Changing a Helical Minibinder Against a Ferredoxin-Domain Protein

The target was a (2Fe-2S) ferredoxin domain-containing protein from Oscillatoriales, a group of cyanobacteria. Domains of this family typically hold an iron-sulfur cluster and pass electrons.

Target sequence: MTSDSEHQILICQNRTCRQQGSAQVLANGLANFKALSISDWTIRGTGCLGHCGSGPMILILPEEICCDRVQPEDISSLIQLVLLAKNKL

The binder was a 91-residue helical minibinder, changed a little at a time.

Starting binder sequence: SSSKVMAEKFMKRLHKELMDHFENKVKKFKGKSISAEALKEVYIIIKSFNKFAKEMIEKNGGELSEKEQKKMKDKRDDAKDSIDDILDEQQ

In silico complex, binder last:
């Protein structure tokens, strides 16, 4: 069964991205997602996204938008902007 | 009212066209990524379109004349051009 209504933000947790701060990106993303109480979105850690050296990396699904240089202070505004752009707020 | 529902459908159609434009253009990046700064700028432009469109519908009591529909289409086209400018800089 497909989950095509689900939206995901995948945040790279490989060593290179973690050294660039992606653990905090994930923590901030999870905290922001919990505060917004959005049930049709998932934010989770993932393996390598293939863009060496330009992290922290995220992938936004289903759009397949690969985004680099995502600092911990960026993820909350990115989540809110994506939700507002999709008329979720 | 049914006229507000129709106006909101029109707005949502234009919004979907704007989102599809962005997403289709991103697919042509051949595995490249977009910076967080550029992505924020794109979504701010889309948010600005949504705000403009919603305010136009509310200001006119939930109706859109053909003149207002044209203004909304023009705003959608301006947003598409701005998104293109941002994405061209990412290549």

The site combined a greasy patch with charged and polar edges. On the target, I65, C66 and C67 lay in a strand, D68 and V70 in the loop after it, and D74, L78, L81, L84 and A85 in helices. The binder met them with two helices and the loop between them. In helix 1, H15 hydrogen-bonded to the backbone of target A85, while F22 and V26 lay against target I65. In the loop, S33 hydrogen-bonded to target D68, and I34 paired backbone to backbone with target C66 and D68. In helix 2, L39, Y43, I44 and K47 covered the leucines, and K40 formed a salt bridge with target D74.

Every structure and every change in binding described here was computed, not measured, and whether any of these designs really binds is unknown. Each mutant was compared with the best design so far, and replaced it only if it ranked better.

The first mutant carried two changes in helix 1, H15W and F22A. H15 held the backbone of target A85, and F22 covered target I65. The mutant ranked worse, so the starting design remained the best. W15 moved its contact to target L84, while A22 touched nothing steadily. Losing the large side chain at 22 probably hurt, but the two changes came together and their effects can't be separated.

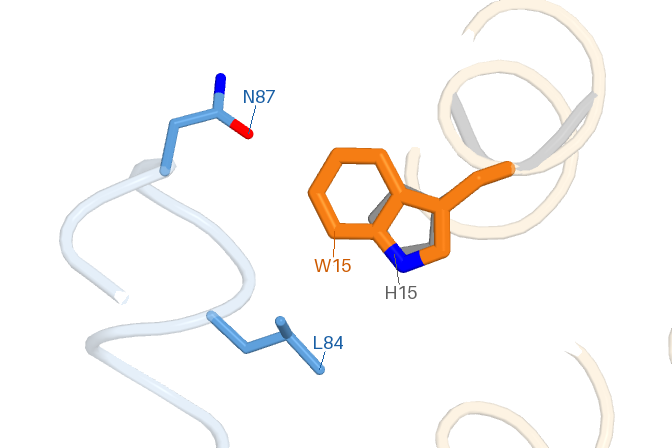
H15W, with the old side chain in gray, the new one in orange and target residues L84 and N87 in blue; the old binder is laid onto the new pose. Each close-up shows one of several predicted models, with close polar atoms joined by dashes; only those that persist from model to model count as bonds in the text.

The next change was M11K, also in helix 1, where M11 had no steady contact with the target. Predicted affinity increased, and K11 was carried forward. K11 made no steady contact either. Instead the whole binder shifted: F22 and L39 now reached target L81, while H15 gave up its hydrogen bond to the backbone of A85. The contacts don't show why a lysine at 11 would cause this.

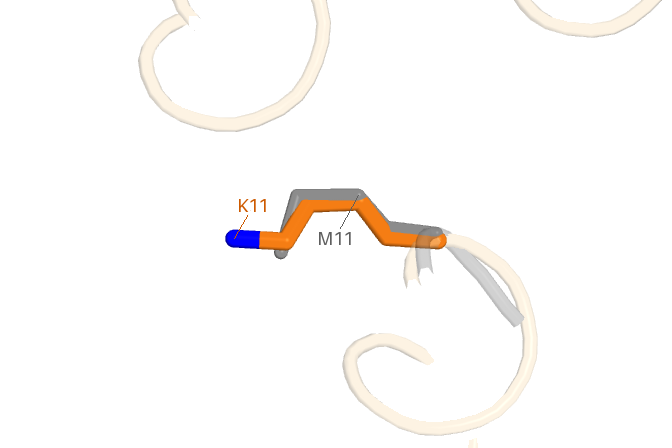
M11K, with the old binder laid onto the new pose; no target residue is close enough to be drawn.

Y43F removed a single hydroxyl from helix 2. In the shifted pose, Y43 lay against target S77, Q80, L81 and L84. Without that hydroxyl the mutant ranked lower, and Y43 stayed. F43 turned to target L81, V82 and A85, leaving S77 and Q80. The likely reason is that tyrosine's polar end suited those two polar residues.

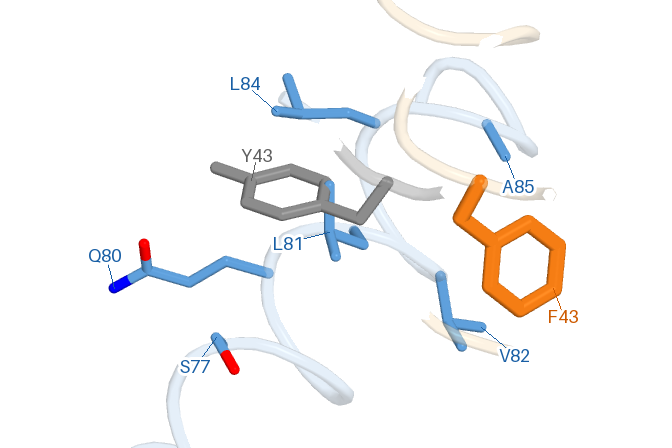
Y43F beside target residues S77, Q80, L81, V82, L84 and A85.

I34M swapped one greasy side chain for a longer, more flexible one in the loop, where the backbone of I34 paired with target C66 and D68. Computed binding went down, and the change was dropped. M34 kept the backbone pairing and added contact with target I65, but the pose shifted, and F22 and L39 both lost target L81. That lost greasy contact may have outweighed the gain.

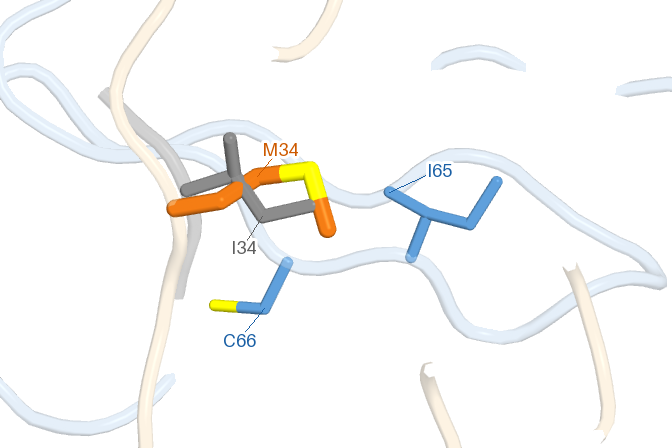
I34M beside target residues I65 and C66, with the old binder laid onto the new pose.

S35R put a long, positively charged side chain at the end of the loop, where S35 only grazed target C67 and D68. The mutant ranked about level with the best design so far, which was left as it was. R35 lay along target R69, another positive charge, so any benefit from the extra contact was probably offset by repulsion.

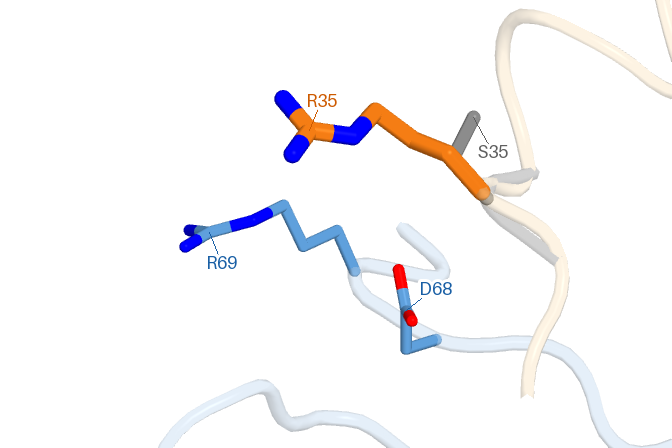
S35R beside target residues D68 and R69.

S33Y replaced a small loop residue with a large aromatic one. S33 touched target C66 and D68 and hydrogen-bonded to D68. Predicted affinity decreased, and S33 was retained. Y33 spread over target H51, M57 and C66 but lost D68, and F22 again lost L81. More contact at 33 itself did not help, which suggests that this spot has little tolerance for bulk.

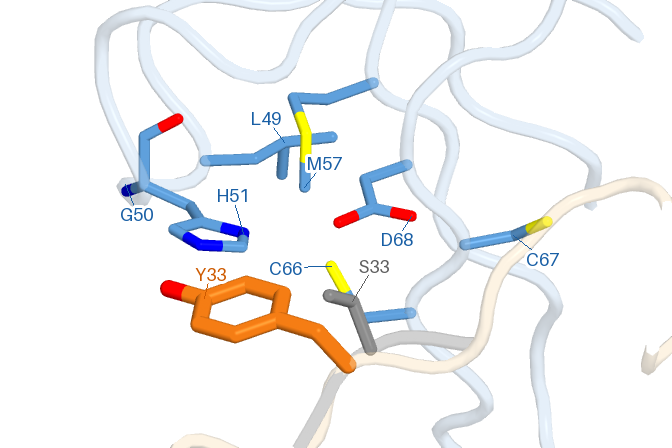
S33Y beside target residues L49, G50, H51, M57, C66, C67 and D68.

K16R exchanged one positive charge for another in helix 1, where K16 came only fleetingly near target K88. Computed binding hardly moved, so K16 stayed. R16 had no steady contact, and with the charge unchanged at the edge of the site, a flat result is unsurprising.

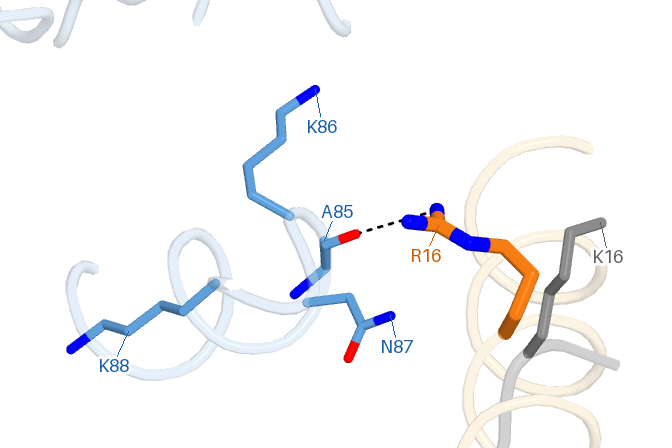
K16R beside target residues A85, K86, N87 and K88.

F22M returned to position 22, where F22 now touched both I65 and L81 of the target. Methionine is also greasy, but flexible and without a ring. The mutant ranked worse, and F22 remained. M22 held neither target residue steadily, so greasiness alone seems not to be enough here; the aromatic ring probably matters.

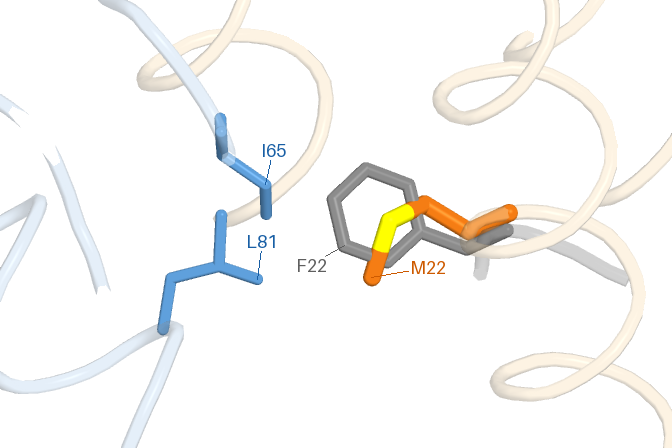
F22M beside target residues I65 and L81.

V26T and I46V were made together. V26, in helix 1, lay against target I65, and I46, in helix 2, against target L84. This pair ranked higher, and both changes were carried forward. T26 still touched I65 and V46 still touched L84, while nearby V42 gained target L81. Trimming I46 may have let the helix settle closer, but this mutant alone can't say which change mattered.

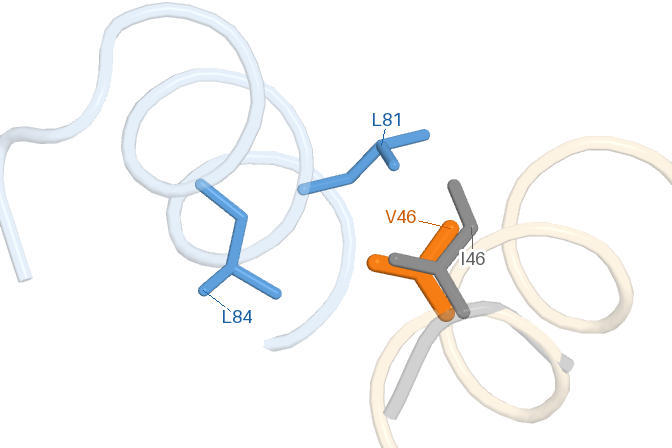
I46V, one of the two changes in this mutant, beside target residues L81 and L84.

Y43I tried a greasy, branched side chain where Y43 met target S77, Q80, L81 and L84. Predicted affinity decreased, so the tyrosine stayed. I43 reached L78, L81 and L84 but not S77 or Q80. K47 picked up a hydrogen bond to target Q80, yet E23 lost its salt bridge with target K86, and L39 and V42 lost L81. As with Y43F, losing the polar end of tyrosine probably counted.

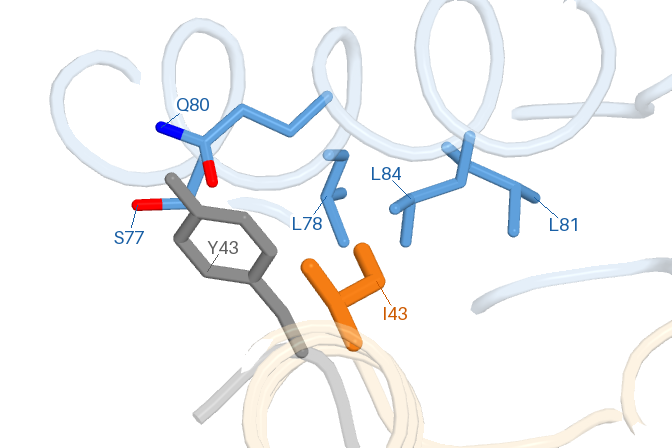
Y43I beside target residues S77, L78, Q80, L81 and L84.

T26V and E37K came next as a pair. T26 rested on target I65, and E37, in helix 2, touched nothing steadily. The mutant ranked about the same, and T26 and E37 were kept. V26 rested on I65 just as T26 had, and K37 remained without contact. This hints that valine and threonine are interchangeable at 26, though E37K could have masked a small difference.

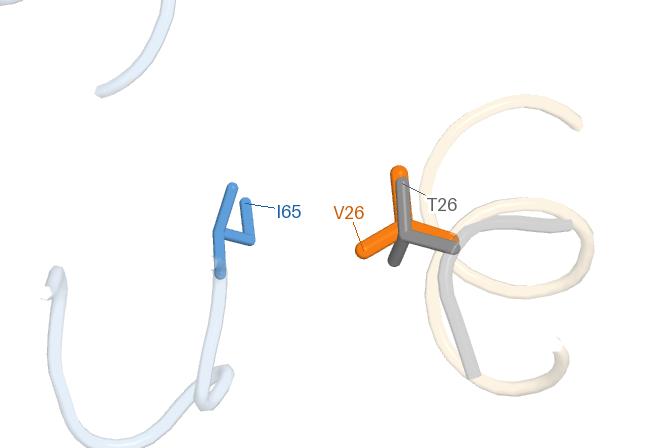
T26V, one of the two changes in this mutant, beside target residue I65.

F22Y kept the ring at position 22 and added a hydroxyl. F22 was touching target I65 and L81. The mutant ranked better, and Y22 joined the best design so far. Y22 touched the same two residues, so the contacts don't explain the gain. They do show that the ring kept its place, and the added hydroxyl was evidently tolerated.

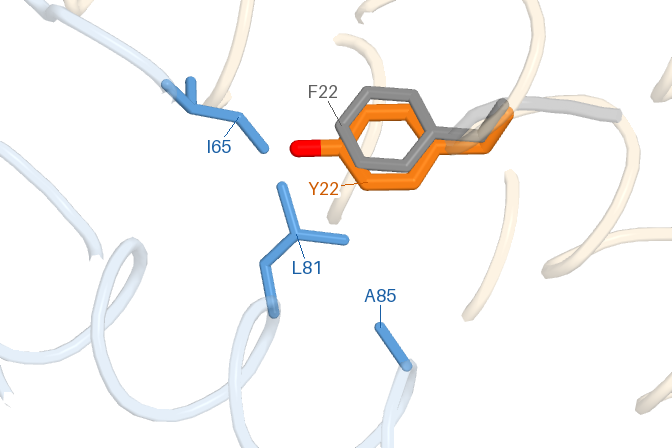
F22Y beside target residues I65, L81 and A85.

N50L placed a greasy side chain in helix 2, where N50 only brushed target L84. Computed binding was essentially unchanged, and N50 stayed. L50 settled against L84, but H15 lost its own contact with that leucine, so one contact seems to have been traded for another.

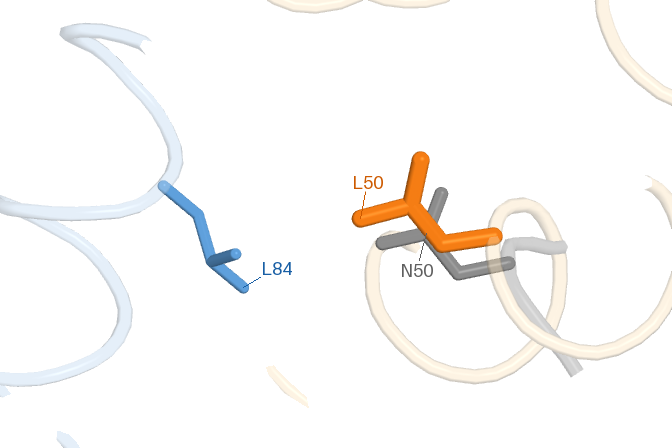
N50L beside target residue L84.

The next mutant repeated N50L and added E17Q, which removed a negative charge from helix 1 at a residue with no steady contact. This too ranked about the same, and neither change was adopted. L50 again took the place of H15 at target L84, and Q17 touched nothing, so neutralizing position 17 brought no visible benefit.

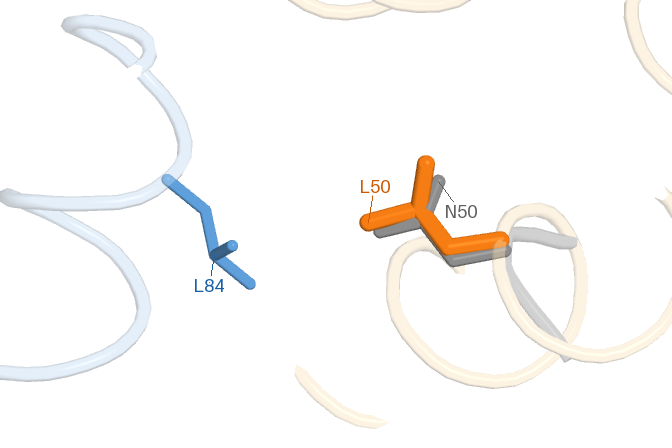
N50L, shown from the mutant that also carried E17Q, beside target residue L84.

K51D reversed a charge in helix 2, at a residue with no steady contact. Predicted affinity stayed level, and K51 was kept. D51 made no contact either, which fits a position that faces away from the interface.

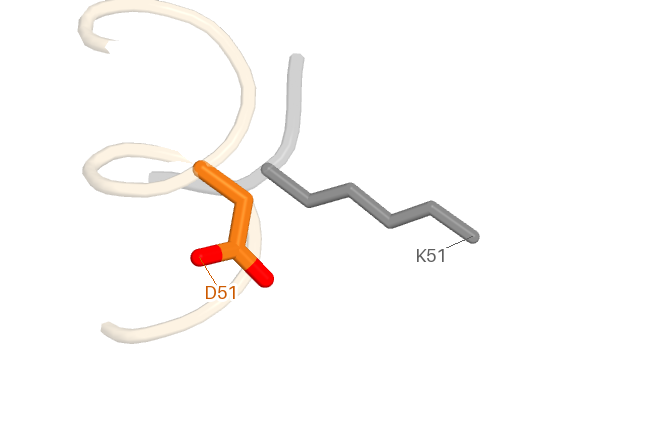
K51D, with no target residue close enough to be drawn.

S33K revisited the loop serine that hydrogen-bonded to target D68, this time offering a positive charge to that negative one. The mutant ranked worse, and S33 stayed. K33 did form a salt bridge with D68, along with a hydrogen bond to target S54 and contacts with H51 and M57. Since Y33 also fared poorly, size is the likelier problem: even a matching charge did not make up for it.

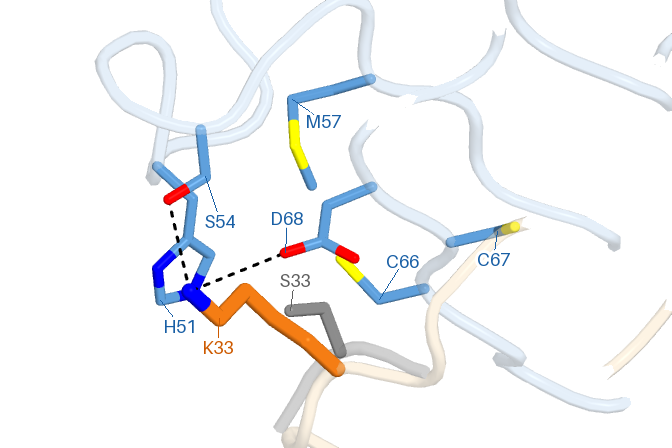
S33K beside target residues H51, S54, M57, C66, C67 and D68.

S3K added a positive charge near the start of helix 1, where S3 had no steady contact. Computed binding was about the same, and the change was not taken up. K3 also stayed clear of the target, so little effect would be expected.

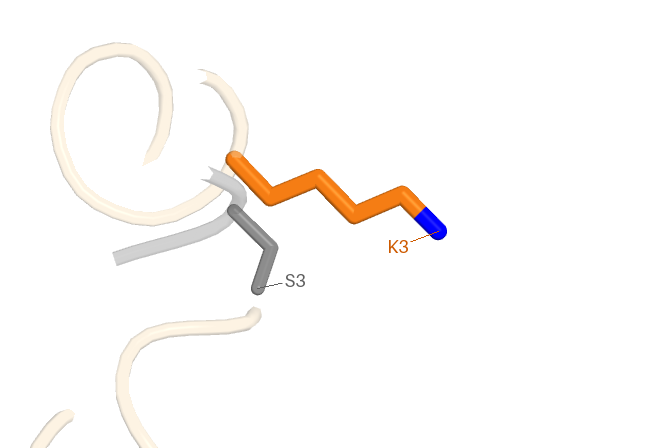
S3K, with no target residue close enough to be drawn.

The overall best was therefore the F22Y mutant, which carried M11K, F22Y, V26T and I46V. It ranked far better than the starting design, and its interface was modelled with confidence, though its binding remains a prediction.

Final binder sequence: SSSKVMAEKFKKRLHKELMDHYENKTKKFKGKSISAEALKEVYIIVKSFNKFAKEMIEKNGGELSEKEQKKMKDKRDDAKDSIDDILDEQQ

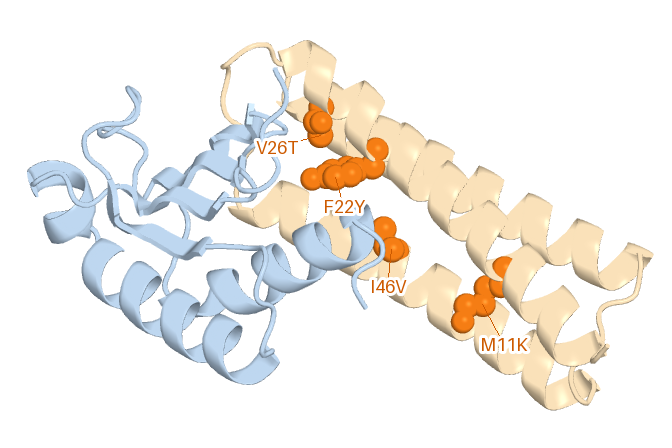
The whole final complex, with the target in pale blue, the binder in pale orange and the side chains that differ from the start as orange spheres.

For this target, the predictions favor a binder that covers the greasy patch around I65, L78, L81 and L84 while respecting its polar rim. Position 22 wants an aromatic ring over I65 and L81: tyrosine ranked above phenylalanine, methionine ranked below it, and alanine did poorly in a mutant that also changed H15. Position 43 wants tyrosine, which has both a ring for the leucines and a polar end near S77 and Q80. Position 33 wants a small polar residue beside D68, and bulk should be avoided there even when its charge matches. Position 34 favors isoleucine over methionine. At 26, valine and threonine looked equivalent, and valine at 46 came in with a gain that can't be assigned to it alone. L39 on the greasy patch, K40 paired with D74, and the backbone of A36 bonded to D68 also appear to carry the interface, though none of them was varied. Changes at the rim or away from the target, at 3, 16, 35, 50 and 51, did little. M11K is the caution: it touched nothing, yet it came with a shifted pose and a better rank, so a distant position can't always be dismissed.